The binder covers a mostly helical patch on ribosomal RNA small subunit methyltransferase H, where nonpolar side chains lie among acidic and basic ones and loops run between the helices. The binder itself is a 69-residue miniprotein with three helices. All structures and effects on binding described here are computed, and none has been measured.

Target sequence: MTHTPVLLKEMLSLLSPQDGGIYVDATFGAGGYSKAILESADCKVYAIDRDETVTKFYDDLSVRYPDRIKLFIEKFSNIKSILSSVEPSPVIPVLDTGKNNWSRAGMTSNGVDGVVFDIGVSSMQLDNGDRGFSFLHDGPLDMSMDNSSYINASTFVNALREEEIANTIYNYGGERHSRKIARAIINARKKKTIKTTFELADIVRSVVFRGKSKIDPATRTFQAIRIWVNDELEELEKGIKAASEILSENGKLIVVTFHSLEDRIVKTFFKDLCATDCKTFSLLNKKVIEASIEEVSANPRSRSAKLRAIQRLS

Starting binder sequence: MTQYQFFRVLRRLKDPEMAKIMIQAVIVFLQENPGATEEDENNFFRLLFQIMKALGLEFDDDDDDDFLR

In the starting model, the binder's first helix lies against target Leu160 and Trp228 and reaches the acidic Asp231 and Glu234. Its second helix runs past target Tyr150, Ile151, Thr155 and Ala159, and its third approaches target Arg161. Each mutant is made from the best design so far and compared with it.

Problem. In the binder's first helix, Gln3 hydrogen-bonds to the backbone of target Ala159 and Arg161 and rests on Leu160, while Tyr4 grazes target Glu164. In the second helix, Ile23 packs against target Ile151 and Thr155. What follows from changing Gln3 to Lys, Tyr4 to Asp and Ile23 to Leu together?

Solution. The mutant scores far below the starting design and is dropped. It has no reliable modelled pose, so its contacts cannot be read. A lysine near target Arg161, an aspartate near Glu164 or a reshaped side chain at position 23 could each be responsible.

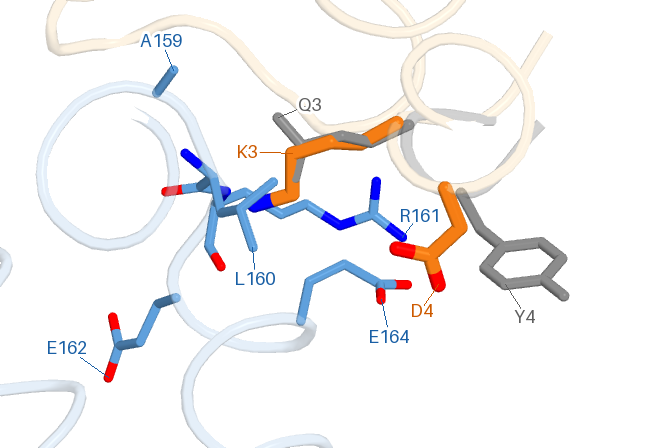
Gln3 to Lys and Tyr4 to Asp, overlaid on the earlier design's pose near target Ala159, Leu160, Arg161 and Glu164, with old side chains in gray, new ones in orange and target residues in blue. Dashes in these pictures mark polar contacts in a single prediction; the text follows the consensus of the predictions, so the two can differ.

Problem. How does changing Gln3 to Ser fare alone, given the glutamine's contacts with target Ala159, Leu160 and Arg161?

Solution. This change is expected to enhance affinity, and the mutant becomes the best design so far. Ser3 gives up those contacts and hydrogen-bonds to target Glu164, while binder Arg8 gains packing against target Glu234. A short hydroxyl side chain can donate a hydrogen bond to a carboxylate with little flexibility to lose, which may explain the gain.

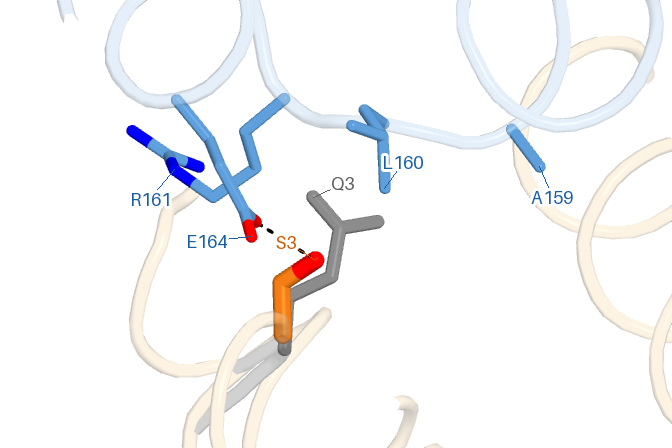
Gln3 to Ser, with target Ala159, Leu160, Arg161 and Glu164.

Problem. Binder Leu10, in the first helix, makes a backbone hydrogen bond to target Tyr150. What is the effect of changing Leu10 to His?

Solution. A large reduction in affinity is predicted, and Leu10 stays. The mutant cannot be placed on the target with confidence. Histidine has the same backbone groups, so the likelier cause is that its polar ring fits poorly where leucine supports the binder's fold or its approach to Tyr150.

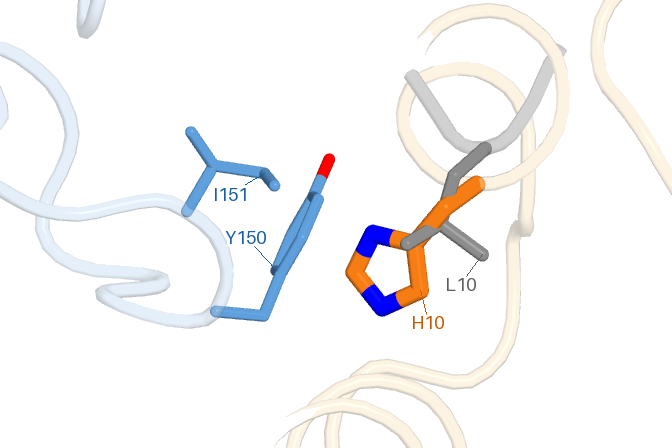
Leu10 to His, beside target Tyr150 and Ile151.

Problem. Phe7, in the binder's first helix, lies against target Thr155, Ala159, Leu160 and Trp228. What happens on changing Phe7 to Trp?

Solution. The mutant scores above the best design so far and replaces it. Trp7 touches the same residues, and its larger ring probably covers this mostly nonpolar surface more fully. The gain comes despite the loss of a salt bridge from binder Arg8 to target Asp231 and a hydrogen bond from binder Gln31 to target Thr193.

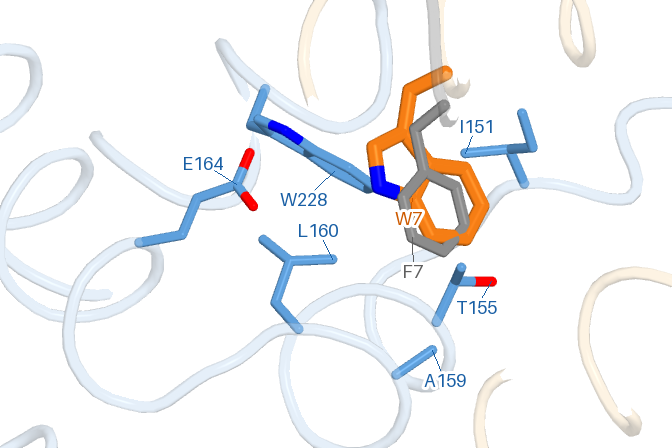
Phe7 to Trp, among target Thr155, Ala159, Leu160 and Trp228.

Problem. Asp40, in the binder's third helix, has no lasting contact with the target. Does changing Asp40 to Glu matter?

Solution. It is expected to reduce affinity, so Asp40 is retained. Glu40 makes no steady contact either. Elsewhere, binder Trp7 gains packing on target Ile151 and binder Arg8 recovers its salt bridge to target Asp231, so the contacts do not explain the decline.

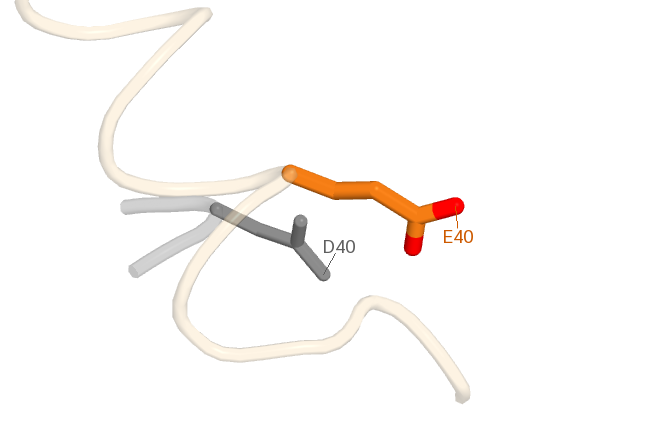
Asp40 to Glu, with no target residue close enough to draw.

Problem. Arg8, in the binder's first helix, forms a salt bridge with target Glu234 and lies near the like charge of target Lys238. What does changing Arg8 to Lys do?

Solution. The two designs score about level, and Arg8 remains. Lys8 keeps the salt bridge and adds packing against Glu234, but it is still close to Lys238. Either positive side chain seems able to serve the glutamate.

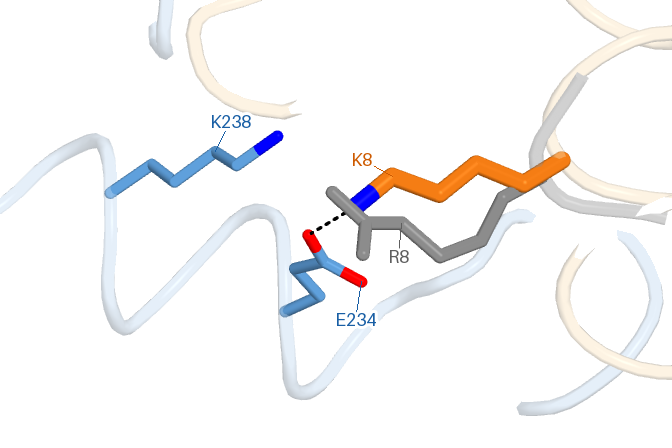
Arg8 to Lys, with target Glu234 and Lys238.

Problem. Asp15 sits in the loop after the binder's first helix and makes no steady target contact. How does changing Asp15 to Gln compare?

Solution. Predicted affinity hardly moves, and the change is not adopted. Gln15 also stays clear of the target, which probably accounts for the tolerance. Binder Arg11 loses its hydrogen bond to the backbone of target Val229 without evident cost.

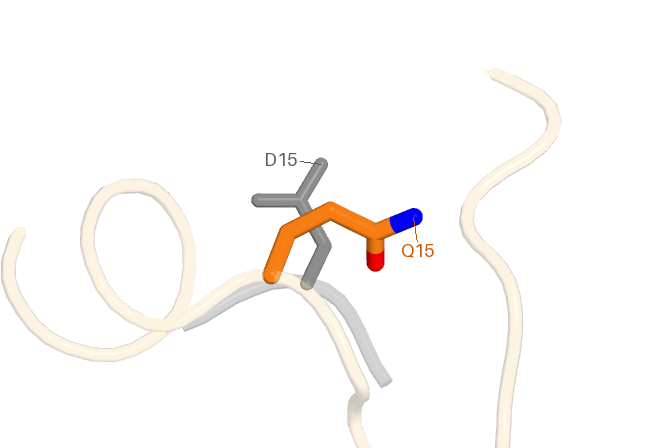
Asp15 to Gln, with no target residue within drawing range.

Problem. Binder Arg8 pairs with target Glu234 near Lys238, Ala19 in the second helix packs on target Tyr150, and Phe49 in the third has no steady target contact. What comes of combining Arg8 to Lys, Ala19 to Gly and Phe49 to Leu?

Solution. Together they are expected to enhance affinity, and all three are carried forward. Lys8 packs on Glu234 and keeps the salt bridge, now without Lys238 close by. Gly19 only brushes Tyr150, binder Leu10 gains packing on that ring, and Leu49 remains off the interface. The gain survives a lost salt bridge from binder Glu41 to target Arg161 and a closer approach of binder Asp62 to the like-charged Glu234. Since Lys8 alone made little difference, the other changes or the combination probably matter, perhaps by letting the helices settle differently around Tyr150.

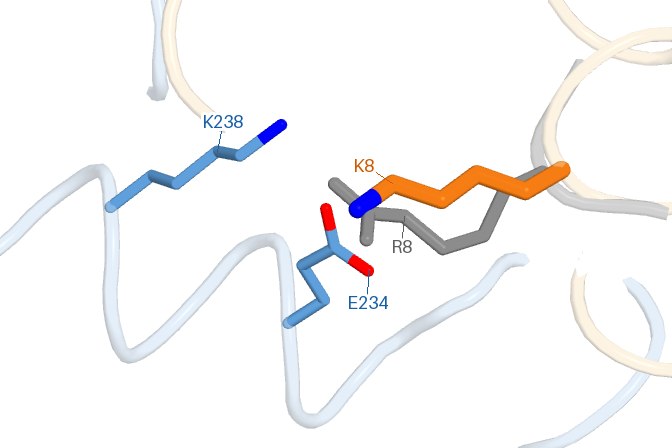
Arg8 to Lys, shown next to target Glu234 and Lys238.

Problem. Ile27, in the binder's second helix, rests on target Asn158 and Ala159. What results from changing Ile27 to Val?

Solution. The mutant scores on a par with the best design so far, which keeps Ile27. The shorter valine touches only Ala159, and binder Glu41 regains its salt bridge to target Arg161. A compact branched side chain appears sufficient here.

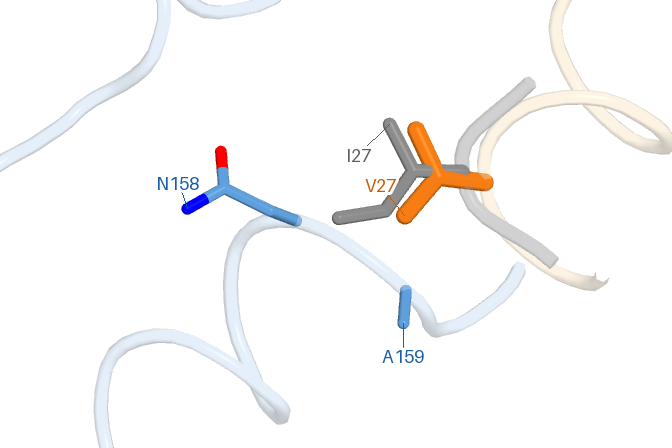
Ile27 to Val, with target Asn158 and Ala159.

Problem. Asp61 lies in the binder's acidic tail, without a steady target contact. What is predicted for changing Asp61 to Pro?

Solution. Little or no shift in affinity is expected, and Asp61 stays. Pro61 does not engage the target either. Proline removes a charge and restricts the backbone, but this loop position seems indifferent to both.

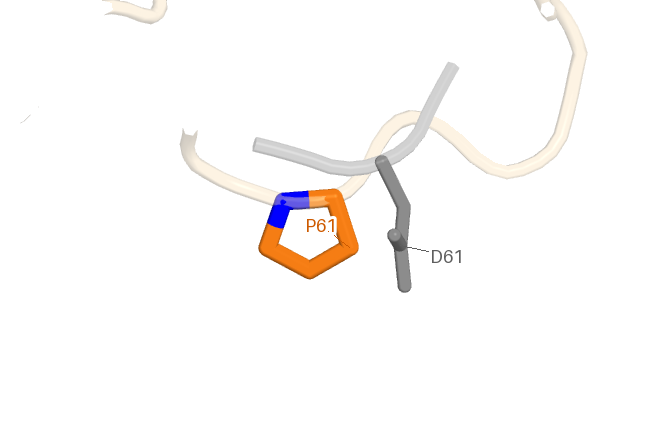
Asp61 to Pro, with no target residue near enough to show.

Problem. In the binder's third helix, Glu41 packs on target Arg161 and lies near the like charge of target Glu164, while Asn42 and Leu47 have no steady target contacts. How do Glu41 to Ser, Asn42 to Asp and Leu47 to Glu fare together?

Solution. They score about the same as the best design so far, and none is kept. Ser41 hydrogen-bonds to Arg161, while Asp42 and Glu47 stay off the target. Binder Leu30 gains packing on Arg161, and binder Glu38 is no longer close to target Glu163. These may be roughly even exchanges, although opposing effects could be hidden in the combination.

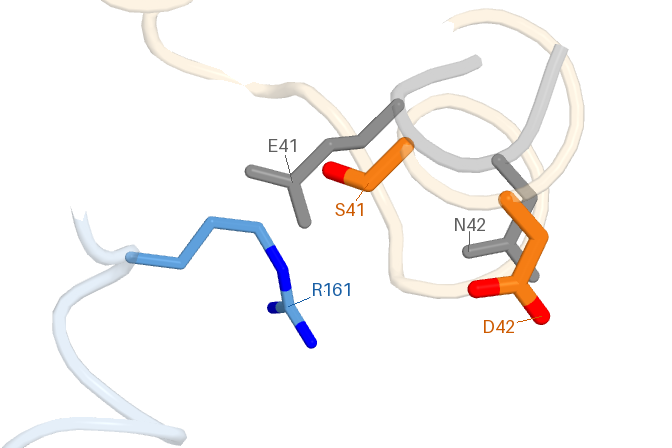
Glu41 to Ser and Asn42 to Asp, near target Arg161.

Problem. Binder Trp7 covers target Thr155, Ala159, Leu160 and Trp228, Gly19 skims target Tyr150, and Leu30 in the second helix touches target Ala159. What is the outcome of changing Trp7 to Asn, Gly19 to Thr and Leu30 to Ile?

Solution. Affinity is expected to fall sharply, and the mutant is discarded. No dependable pose emerges. Replacing the broad ring at position 7 with a small polar amide is a plausible cause, but the two new beta-branched residues could also disturb the second helix.

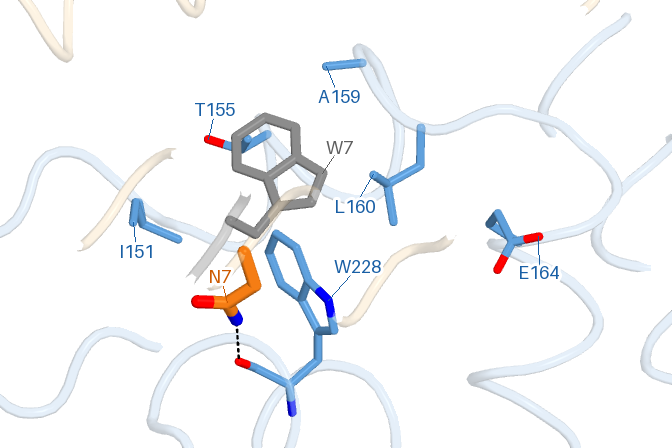
Trp7 to Asn, with target Thr155, Ala159, Leu160 and Trp228.

Problem. Arg11, in the binder's first helix, packs on target Ile151 and Asp231 and hydrogen-bonds to the backbone of target Trp228 and Val229. Binder Asp15 has no steady target contact, and Pro16 in the second helix rests on target Tyr150. What do Arg11 to Tyr, Asp15 to Ala and Pro16 to Glu do together?

Solution. This mutant scores far below the best design so far and is set aside. Tyr11 keeps the packing but loses the backbone hydrogen bonds, Ala15 stays off the target, and Glu16 still touches Tyr150. Binder Tyr4 also loses a hydrogen bond to target Glu234. New contacts elsewhere, including a salt bridge from binder Lys8 to target Asp231, do not compensate. Losing arginine's hydrogen bonds is a likely cause, though this mutant does not isolate it.

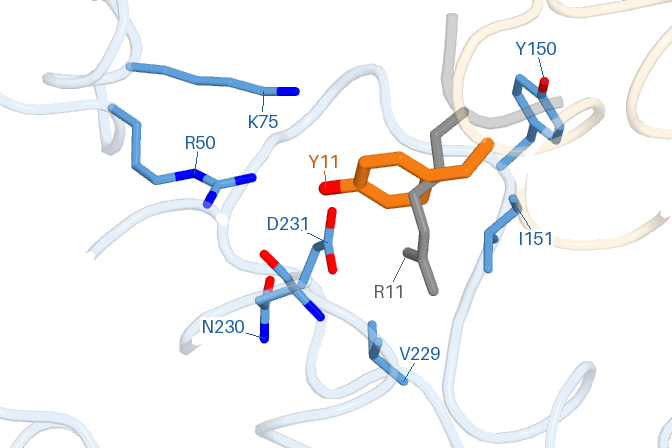
Arg11 to Tyr, with target Tyr150, Ile151, Val229 and Asp231.

Problem. Binder Ile27 packs against target Asn158 and Ala159. How does changing Ile27 to Tyr turn out?

Solution. Reduced affinity is predicted, so Ile27 stays. Tyr27 touches Asn158 and hydrogen-bonds to target Thr193, and binder Glu41 regains its salt bridge to target Arg161, but position 27 loses contact with Ala159. Valine kept that contact and was tolerated, which suggests that a close fit on Ala159 is worth more than the added polar bonds.

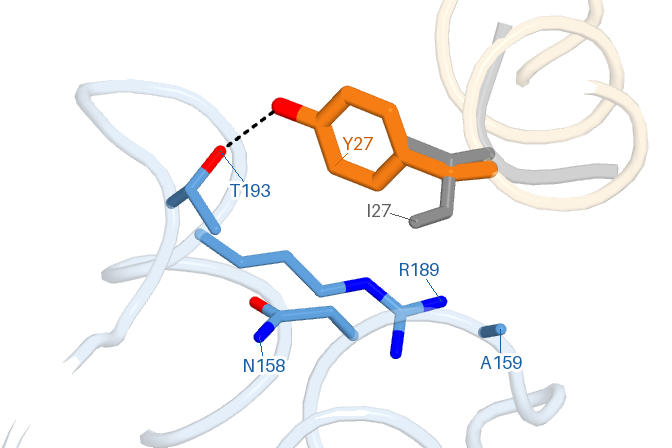
Ile27 to Tyr, with target Asn158, Ala159, Arg189 and Thr193.

Problem. Binder Arg11 lies against target Ile151 and Asp231 while bonding to the backbone of Trp228 and Val229. What happens when the only change is Arg11 to Trp?

Solution. The mutant scores far below the best design so far, and Arg11 is retained. Trp11 packs on Ile151, Trp228 and Val229 and keeps the hydrogen bond to Val229, but loses the one to Trp228 and the contact with Asp231. As with tyrosine, a neutral ring seems a poor substitute for a positive group that can donate several hydrogen bonds beside an aspartate.

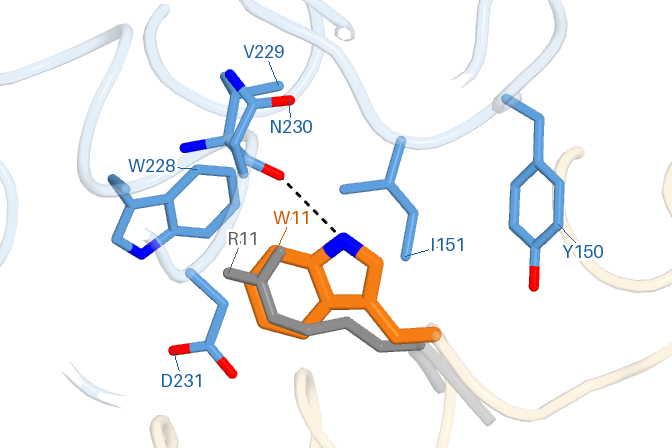
Arg11 to Trp, with target Ile151, Trp228, Val229 and Asp231.

Problem. Binder Glu41 touches target Arg161 and sits near target Glu164. What is the effect of reversing its charge by changing Glu41 to Lys?

Solution. The change is expected to reduce affinity and is not kept. Lys41 still packs on Arg161, and binder Glu38 and Asn42 gain a salt bridge and a hydrogen bond to that arginine. However, binder Tyr4 loses its hydrogen bond to target Glu234, and binder Leu10 loses its packing on target Ile151. A positive charge beside Arg161 may shift the binder enough to weaken these distant contacts.

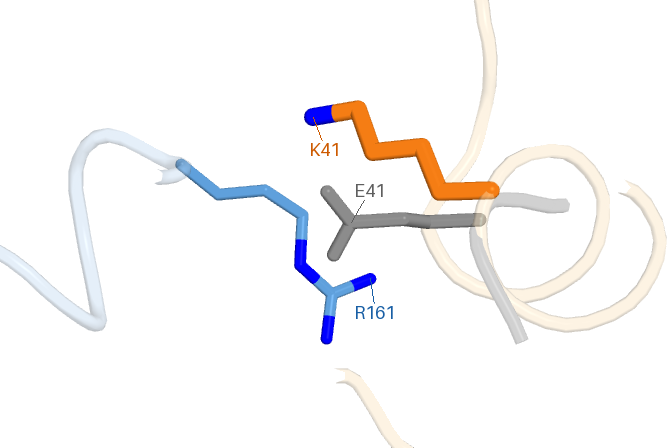
Glu41 to Lys, beside target Arg161.

Problem. With binder Glu41 again lying against target Arg161 and near Glu164, what does changing Glu41 to Leu do?

Solution. Predicted affinity is essentially unchanged, and Glu41 remains. Leu41 packs on Arg161 with no charge to oppose Glu164. Together with the serine and lysine mutants, this suggests that the position can do without a negative charge but is less suited to a positive one.

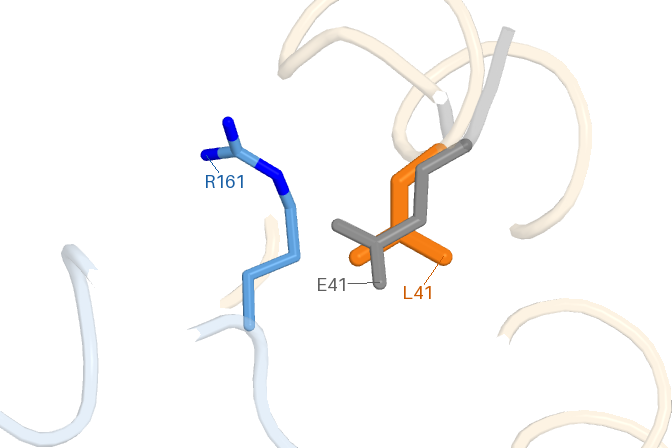
Glu41 to Leu, beside target Arg161.

The best design overall carries Gln3 to Ser, Phe7 to Trp, Arg8 to Lys, Ala19 to Gly and Phe49 to Leu. It scores far above the starting design, and its interface is predicted with confidence.

Final binder sequence: MTSYQFWKVLRRLKDPEMGKIMIQAVIVFLQENPGATEEDENNFFRLLLQIMKALGLEFDDDDDDDFLR

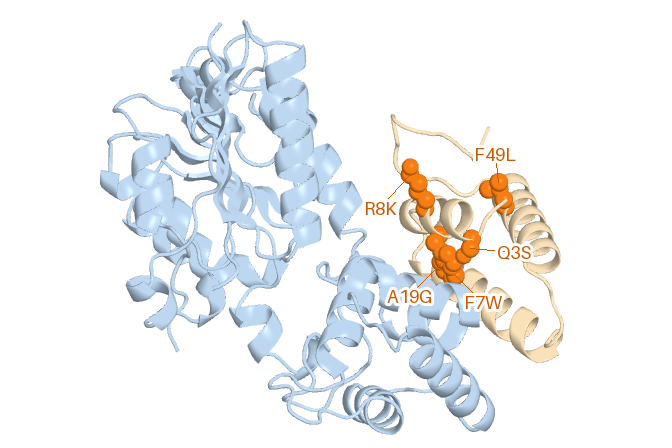
The final complex, with the target in pale blue, the binder in pale orange and side chains that differ from the start as orange spheres.

The predictions favor a binder whose first helix carries much of the interface. They favor a large aromatic side chain at position 7, with tryptophan ahead of phenylalanine, over target Thr155, Ala159, Leu160 and Trp228. Position 11 is best as arginine, bonding to the target backbone at Trp228 and Val229, and position 10 as leucine against target Tyr150 and Ile151. Serine at position 3 suits target Glu164, and lysine or arginine at position 8 suits Glu234. Along the second helix, compact nonpolar residues cover target Ile151, Thr155 and Ala159, with isoleucine or valine serving at position 27. Gly19 and Leu49 are supported only as part of a combination.

The predictions argue against aromatic rings at position 11, histidine at 10, tyrosine at 27 and lysine at 41, beside target Arg161. Binder loop positions 15 and 61 tolerate the single changes tried, but the decline with Glu40 shows that a position away from the target can still affect predicted affinity.